User: An arginine on a helix of 4-hydroxybenzoate synthetase from Legionella reaches between the two chains of this antibody Fv. What holds it there?

The target sequence is: MSIDIAHLLQAHHNPPDNLLPWLTHQASLTDKLQALSGDAELVVLKQYWTAPNWWDKHTLGISEKPILHREILMSSHQIPCWYARTIVPEHTYQASHRFFNRLTQESLGVIIFNEPRIKRVQLVNYQITSQCIEYHWLNPFLVLKKEEQFWARLSIFNTDVMFNFYLIEILLPGLMRVSA

The starting Fv is: VH: EVKLHQSGAELVNPGASVKISCKAPGYEFDLFYIEWVKQRPGHGLEWIGEIFPGIGYINYNEKFKDKATFTADTSSNTAYMQLSSLTSDDSAVYYCAKEDFDYWGQGTTVTVSS VL: DIELTQSPSSMYASLGERVTITCKASQDIYNYLNWFQQKPGKSPKTLIYHAKTLVDGVPSRFSGSGSGQDYSLIISSLEFEDMGIYYCLQSKSNPVTFGGGTKLELK

Folding the sequences together gives this model.
């Protein structure tokens, strides 16, 4: 499965200097937060099987159903640092279901970097404005202002059977407060 | 704690079929595999297979694919295993378990009479 | 199929003694190994999953160690209620397979 994310890359300017180390970090973002702030706390917001929505289809190129959506909020000292969504097509899940079962108990960022059979094959970052669908995913956690902008990381992972799954992490303002 | 409740003991004739039930908590029933295991004295434990009730995805151990049939009813949070063409070799205790074997059912004893 | 070899097949131990049971896999199983206990006439009770993670409610005297092909269950100080048969299982690859068991008896 391949994705065309060229429209995401063409839609943004250079990231702020203070966010760049987070947006480009190749290892566990959770471990980086723990090291800098002393506290990383994950809350699983929702985990459910669904048909791919418009964003899944057009951003990720997913046409199969069902897919697993897992939404989390990562906090430090009770301050939200990022919202994340893991998106797993059914065929990817079933081929490695015992790995994905760990998501009910552990951070994906922790377990994936200790799993030698899974590789990140792409990492991109891009700007989110109020014109983006993913901007509105933040409504439950933030009072959103129309002019407010965020930055996201989109990761594509392969399993050892060469199936893909996806992680999007939307960095929240609290990240700079706890990491300064 | 997850509790898996299995149907009661069965005494059956050779050549018959039996259907064992495994009732699981409705919370997360469609997010986990239900595993099935056979235990006989002198033969240890054998994995029969697994079912993902949410979408009905099934993996059988090749040794049991002609013996066992899995179904599930998500409205009652119950998984089923049917064993067919019973012989004395099918006399065993059968367990269901939650993926990844965190919790086990109490077991169902099947006795195939002579 | 991945074979699991448990050692010893049986053992006697005294109260308060440290007990170690081993499980060797025929190939790397990437910590997809569980330990469970079974008492006569009872259903299995899982102690450890993912090689090292203690199931909620299991006493802290139980621990797991190892990686790759070589895994161990450790009881730091044996108690009377720890008598029974201990098994490992691997869930890295289907079919799921089980060790032969280790019977633990009080000396």
């Amino acid at each position: 499965m391949s994705i065309d994310i060229a429209h995401l890359l063409q839609a943004h300017h250079n990231p702020p200097d203070n966010l760049l180390p987070w947006l480009t970090h190749q290892a566990s973002l959770t471990d980086k937060l723990q090291a800098l702030s002393g506290d990383a706390e994950l809350v699983v917001l929702k985990q459910y099987w669904t048909a791919p929505n418009w964003w899944d289809k057009h951003t990720l190129g997913i046409s199969e159903k069902p897919i697993l959506h897992r939404e989390i909020l990562m906090s430090s000292h009770q301050i939200p640092c990022w919202y994340a969504r893991t998106i797993v097509p059914e065929h990817t899940y079933q081929a490695s279901h015992r790995f994905f079962n760990r998501l009910t108990q552990e951070s994906l960022g922790v377990i994936i970097f200790n799993e030698p059979r899974i590789k990140r094959v792409q990492l991109v970052n891009y700007q989110i404005t109020s014109q983006c669908i993913e901007y509105h995913w933040l409504n439950p956690f933030l009072v959103l202002k129309k002019e407010e902008q965020f930055w996201a990381r989109l990761s594509i992972f392969n399993t050892d059977v060469m199936f893909n799954f996806y992680l999007i992490e939307i960095l929240l303002p609290g990240l700079m407060r706890v990491s300064a | 704690e997850v509790k898996l409740h299995q149907s009661g003991a069965e005494l059956v004739n050779p050549g018959a079929s039996v259907k064992i039930s495994c009732k699981a908590p409705g919370y997360e029933f469609d997010l986990f595999y239900i595993e099935w295991v056979k235990q006989r004295p002198g033969h240890g434990l054998e994995w029969i297979g697994e079912i993902f009730p949410g979408i009905g995805y099934i993996n059988y151990n090749e040794k049991f694919k002609d013996k066992a049939t899995f179904t599930a009813d998500t409205s009652s949070n119950t998984a089923y295993m049917q064993l067919s063409s019973l012989t004395s070799d099918d006399s065993a205790v059968y367990y269901c378990a939650k993926e990844d074997f965190d919790y086990w059912g109490q077991g169902t004893t099947v006795t195939v009479s002579s | 199929d991945i074979e699991l070899t448990q050692s010893p097949s049986s053992m006697y131990a005294s109260l308060g003694e440290r007990v170690t049971i081993t499980c060797k896999a025929s190939q790397d199983i990437y910590n997809y190994l569980n330990w469970f206990q079974q008492k006569p006439g009872k259903s299995p009770k899982t102690l450890i999953y993912h090689a090292k993670t203690l199931v909620d409610g299991v006493p802290s005297r139980f621990s797991g160690s190892g990686s790759g092909q070589d895994y161990s269950l450790i009881i730091s100080s044996l108690e009377f209620e720890d008598m029974g048969i201990y098994y490992c299982l691997q869930s890295k690859s289907n079919p799921v397979t089980f060790g032969g068991g280790t019977k633990l008896e009080l000396k």

Model: That is target R98, numbering sequentially along each chain. It forms salt bridges with VH E35, E50 and D100 and hydrogen bonds with VL N94 and the backbone of VL S91, while VL Y32 rests against it. All structures and binding outcomes here are computational estimates, and none has been measured.

User: What happens with VH E99G and VL S91D together?

Model: The modelled interaction is about as strong as before, so the parent sequence, the best design so far, stays. In CDR-H3, glycine gives up the glutamate's contacts with target H97 and N101. In CDR-L3, aspartate trades a backbone hydrogen bond to target R98 for salt bridges with R98 and R117. Gains and losses may cancel, though the Fv also adopts a different pose.

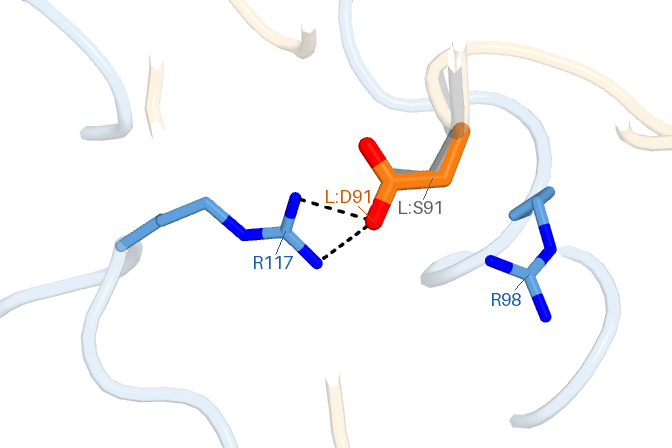
VL S91D near target R98 and R117, with the old binder laid onto the new pose, the old side chain gray, the new one orange and target residues blue. Throughout, dashed lines are the polar contacts of just the one model drawn; the text follows the consensus of the predictions, so the two can differ.

User: And VH E50M with VL N94P?

Model: This is expected to be a weaker binder, and is dropped. VH E50 bonds to target H97 and R98, and VL N94 to R98. Neither new side chain can supply that polar chemistry, a plausible cause, but the variant has no reliable pose to inspect.

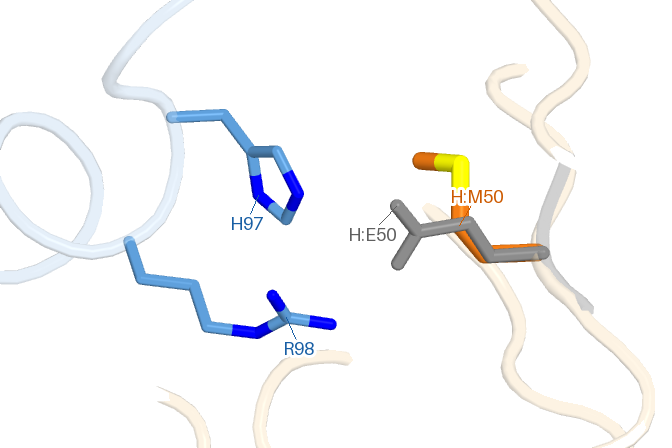
VH E50M near target H97 and R98, with the variant laid onto the earlier pose.

User: What about VL T53K?

Model: The modelled interaction gets stronger, and this becomes the parent sequence. The CDR-L2 threonine has no lasting target contact, whereas the longer, positive lysine reaches target E106 to form a salt bridge. That may contribute, although VH E99 also stops packing on target H97.

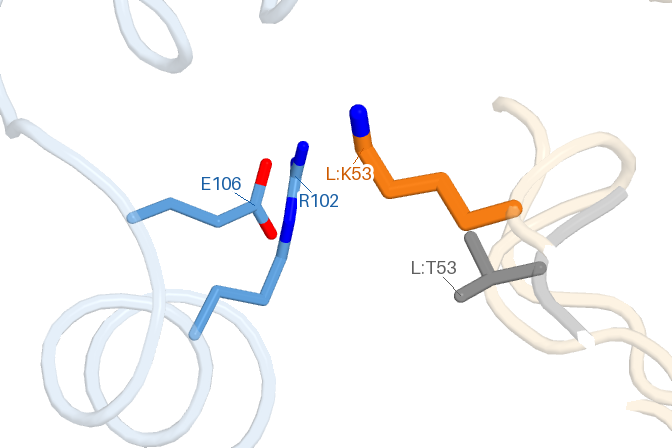
VL T53K with target R102 and E106.

User: How does VL Y32W fare?

Model: It weakens the modelled interaction and is not kept. The CDR-L1 tyrosine lies against target R98 and F99 and hydrogen bonds to E115. Tryptophan is bulkier and lacks the hydroxyl, so it may fit poorly, though its pose is too uncertain to tell.

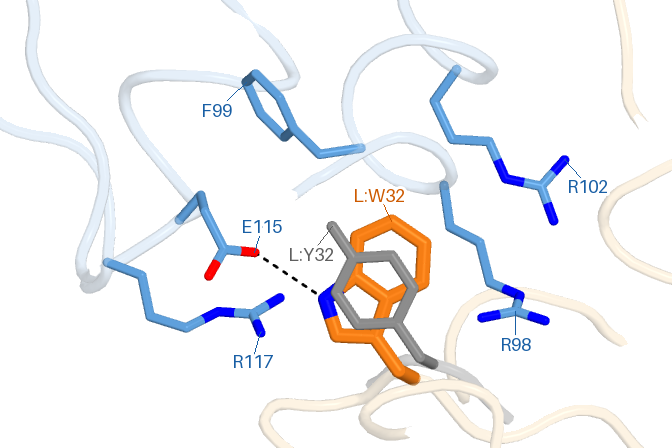
VL Y32W with target R98, F99, R102, E115 and R117.

User: What does VL K53N do?

Model: Predicted binding is essentially unchanged, and the lysine stays. Asparagine loses the salt bridge to target E106 and makes no stable contact instead. That bridge alone therefore seems not to explain lysine's advantage over threonine.

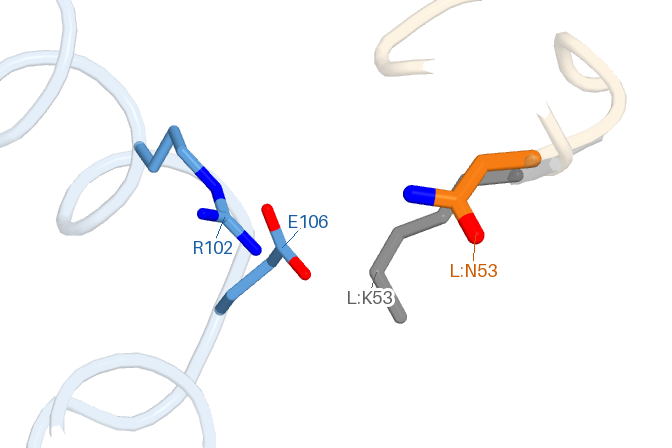
VL K53N with target R102 and E106.

User: And VH L31A with VL Y32Q?

Model: A weaker binder is expected, so both are discarded. VH L31 only grazes target Q47, W49 and Y93, while VL Y32 is well engaged with R98, F99 and E115. Losing the aromatic ring is the likelier cause, but the substitutions come together and give no dependable pose.

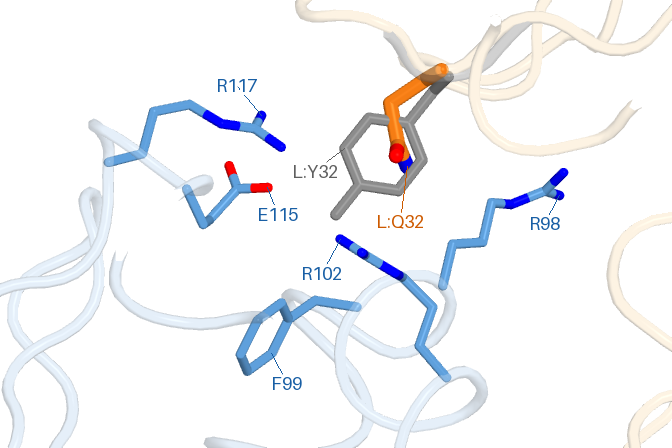
VL Y32Q near target R98, F99, R102, E115 and R117, with the variant laid onto the earlier pose.

User: What comes of VH F52Y and VH I55L?

Model: The modelled interaction strengthens, and both CDR-H2 substitutions enter the parent sequence. Tyrosine keeps the ring's packing on target W49 and Y93 and adds a hydrogen bond to W49. Leucine touches W49 and P66 as well as E90, which isoleucine already reaches. VH Y57 also gains a hydrogen bond to E90. This largely nonpolar patch seems better covered, though neither substitution can take sole credit.

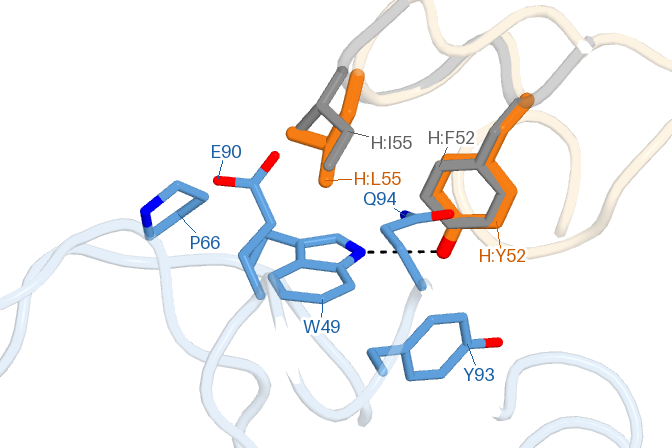
VH I55L and F52Y with target W49, P66, E90, Y93 and Q94.

User: How about VH L55M with VH E99L?

Model: The pair is expected to be a weaker binder and is set aside. Methionine keeps target W49 but loses P66 and E90. Leucine at VH 99 touches target Q105 in place of the glutamate's hydrogen bonds to H97 and N101. VH D102 gains a salt bridge to target R102, but the hydrogen bonds from VH Y33 to Q94 and VL H50 to R102 disappear. The losses apparently dominate.

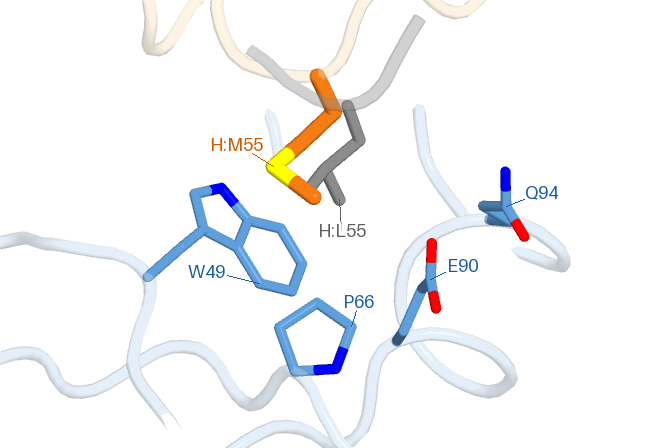
VH L55M with target W49, P66, E90 and Q94.

User: What does VH Y57R give?

Model: It gives a stronger modelled interaction and is carried forward. In CDR-H2, arginine turns the tyrosine's hydrogen bond with target E90 into a salt bridge and still packs on Q94, as VH Y33 now does too. A long, positive side chain plausibly suits this acidic spot.

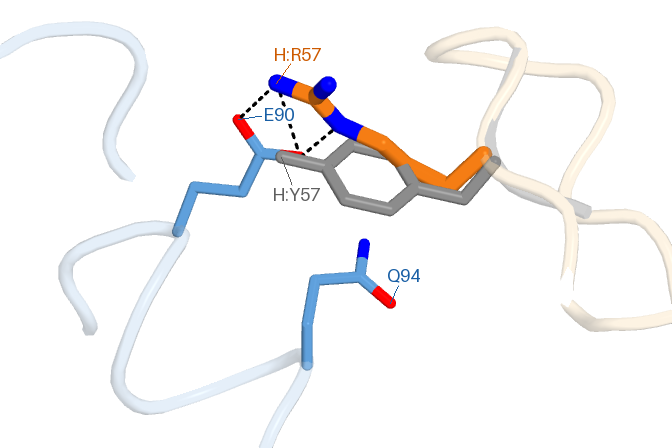
VH Y57R with target E90 and Q94.

User: And VH F32Y with VL K92D?

Model: This is expected to be a stronger binder, and both join the parent sequence. In CDR-H1, phenylalanine only brushes target N101, whereas tyrosine packs on N101 and T104 and hydrogen bonds to T104. In CDR-L3, aspartate replaces a like-charge encounter with target R117 by a salt bridge. Either could account for the gain.

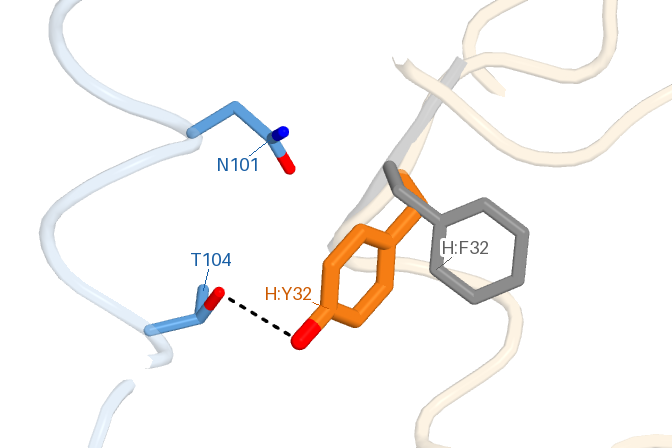
VH F32Y with target N101 and T104.

User: What is the effect of VH Y33W?

Model: The modelled interaction gets weaker, so the CDR-H1 tyrosine remains. It hydrogen bonds to target Q94 and packs on H97. Tryptophan packs on both but hydrogen bonds to H97 instead, and VH R57 loses its contact with Q94. The larger ring may disturb the arrangement around that glutamine.

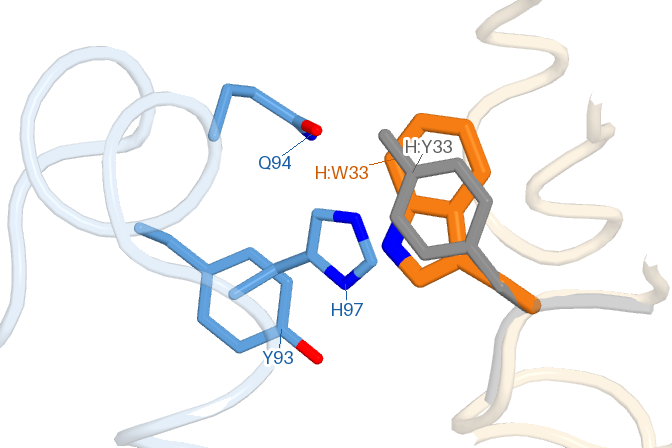
VH Y33W with target Y93, Q94 and H97.

User: And VL Y32D?

Model: A much weaker binder is expected, and the substitution is rejected. Tyrosine contacts target R98, F99, R102 and E115, while aspartate keeps only R102, with a salt bridge. The pose shifts: VH Y33 and Y52 gain contacts around target Q94 and E90, but VH L31 leaves Q47, and VH Y32 leaves N101 and T104. Along with the tryptophan and glutamine variants, this suggests that tyrosine's shape and hydroxyl help seat the Fv.

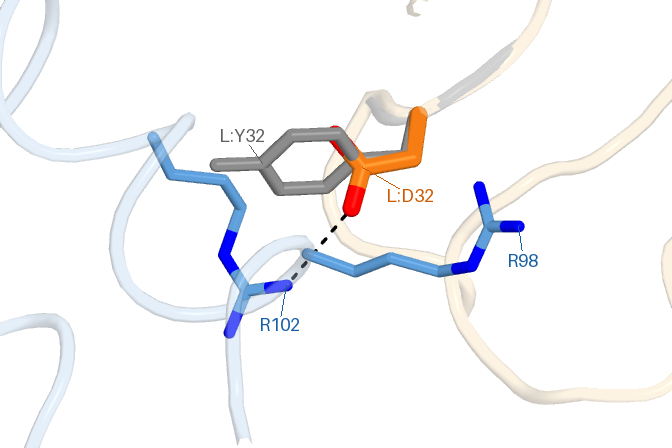
VL Y32D near target R98 and R102, with the old binder laid onto the new pose.

User: What about VH E99D with VL V96R?

Model: Together they weaken the modelled interaction, and neither is kept. The shorter aspartate hydrogen bonds to target N101 instead of H97. Where the CDR-L3 valine just grazes target R98, arginine presses a positive charge against it. VH D100 loses R98, and VH E50 loses its hydrogen bond to H97. Repulsion may be disrupting the acidic pocket, though the aspartate could share the blame.

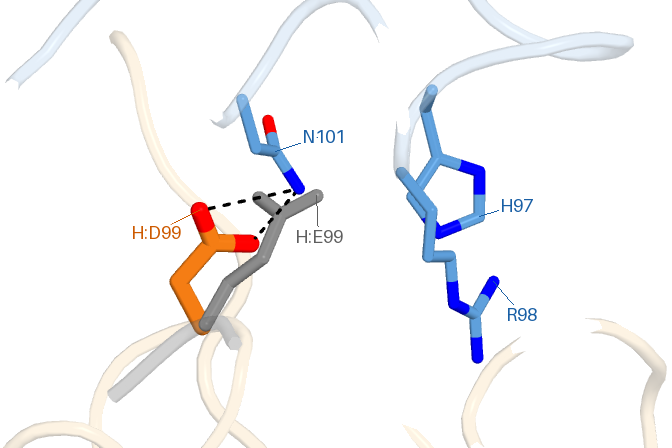
VH E99D with target H97, R98 and N101.

User: How do VH E50Y and VL Y30Q fare?

Model: The modelled interaction gets far weaker, leaving the parent sequence in place. Tyrosine at VH 50 merely packs on target H97, without the glutamate's hydrogen bond to it or salt bridge to R98. Glutamine in CDR-L1 keeps target R117 but loses P116. VH E99 also lets go of H97 and N101. Both variants lacking VH E50 fare worse, suggesting that it matters, although each carries a second substitution.

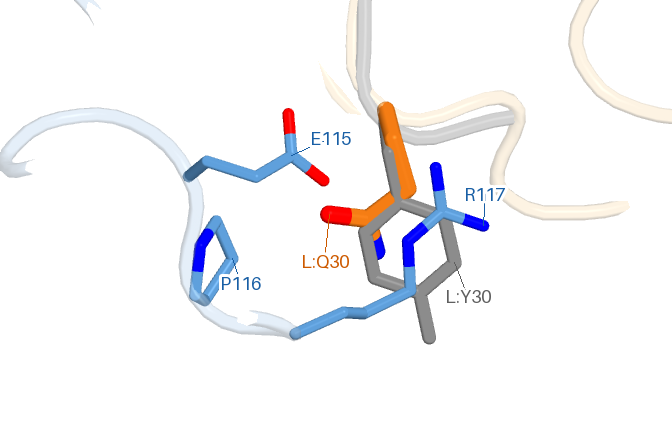
VL Y30Q with target E115, P116 and R117.

User: And VH R57K with VL K53N?

Model: Predicted binding stays about level, so neither is adopted. Lysine at VH 57 still packs on target Q94 but forms no salt bridge to E90, and the VL asparagine only skims target E106. Both bridges appear dispensable, so arginine's advantage over tyrosine may owe more to charge or flexibility than to that particular bond.

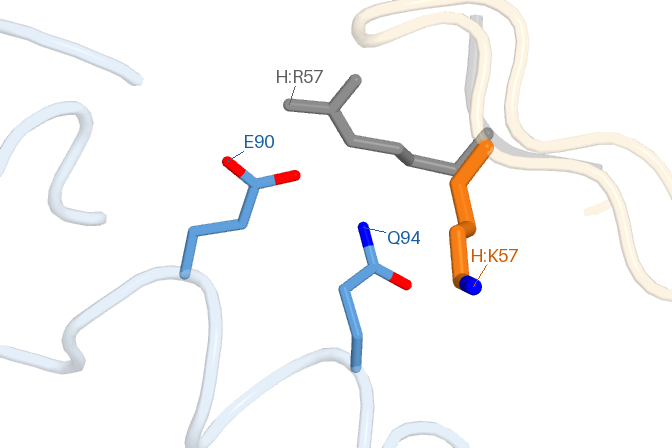
VH R57K with target E90 and Q94.

User: What does VH D100N do?

Model: The modelled interaction holds steady, and the CDR-H3 aspartate is retained. The neutral asparagine gives up target R98 and only brushes N101, while VH Y32 stops packing on N101 and T104. The contacts do not explain why this costs so little, though VH E35 and E50 may suffice to hold R98.

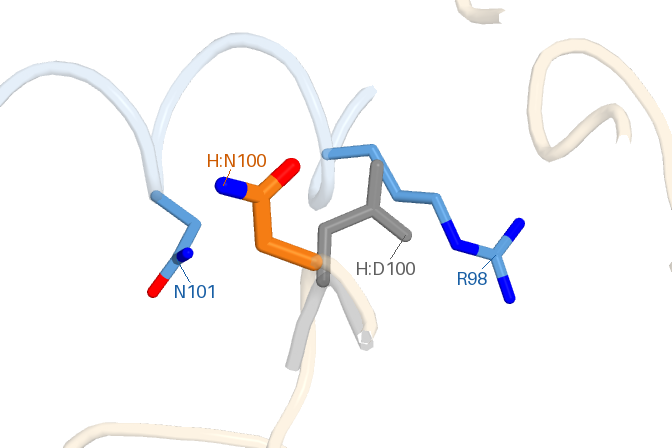
VH D100N with target R98 and N101.

User: And VH Y32M?

Model: It is expected to bind about equally well, and the tyrosine stays. Methionine loses the hydrogen bond to target T104 and makes only faint contact there and at N101. VH D100 also loses target R98, and VL Y32 loses F99. This tolerance hints that VL K92D matters more than its companion VH F32Y, without proving it.

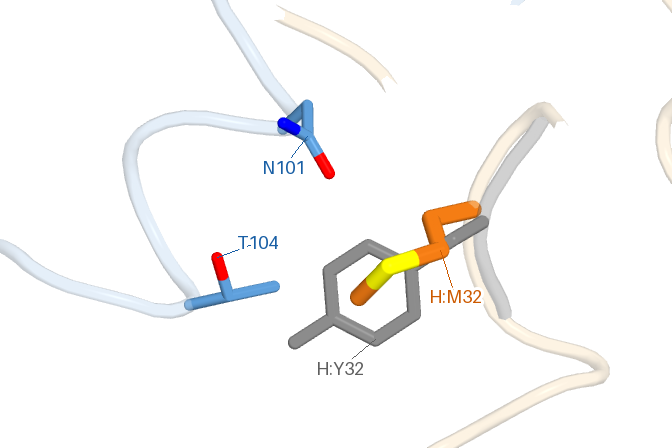
VH Y32M with target N101 and T104.

User: Which design comes out best, and what does this target want?

Model: The best carries VH F32Y, F52Y, I55L and Y57R with VL T53K and K92D. It is expected to be a much stronger binder than the start, with a confidently predicted interface.

Its sequence is: VH: EVKLHQSGAELVNPGASVKISCKAPGYEFDLYYIEWVKQRPGHGLEWIGEIYPGLGRINYNEKFKDKATFTADTSSNTAYMQLSSLTSDDSAVYYCAKEDFDYWGQGTTVTVSS VL: DIELTQSPSSMYASLGERVTITCKASQDIYNYLNWFQQKPGKSPKTLIYHAKKLVDGVPSRFSGSGSGQDYSLIISSLEFEDMGIYYCLQSDSNPVTFGGGTKLELK

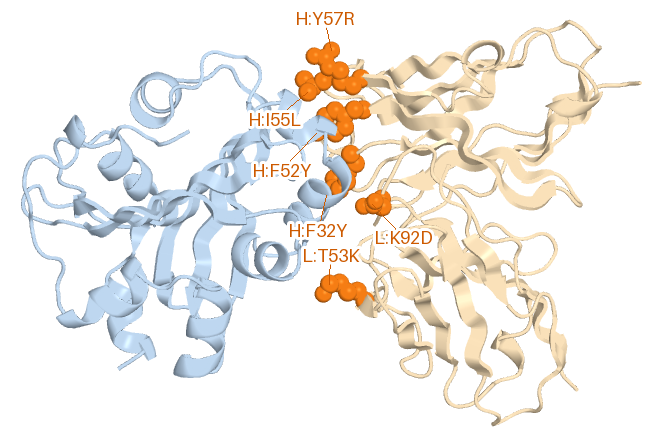
The whole final complex, with the target pale blue, the binder pale orange and side chains that differ from the start as orange spheres.

The predictions favor an acidic, polar pocket for target R98, built from VH E35 and E50 with VL S91 and N94. They favor tyrosine at VL 32, against target R98, F99, R102 and E115, and at VH 33, beside Q94 and H97. Around target W49, the preferred pair is tyrosine at VH 52 and leucine at VH 55.

At the edges, they favor complementary charge: positive at VH 57 near target E90, and probably negative at VL 92 near R117. Individual bonds from VL 53, VH 32 and VH 100 appear less critical. They disfavor replacing VL Y32 or enlarging VH Y33 and, on the evidence of paired substitutions, removing the acid at VH 50 or placing a positive charge beside target R98.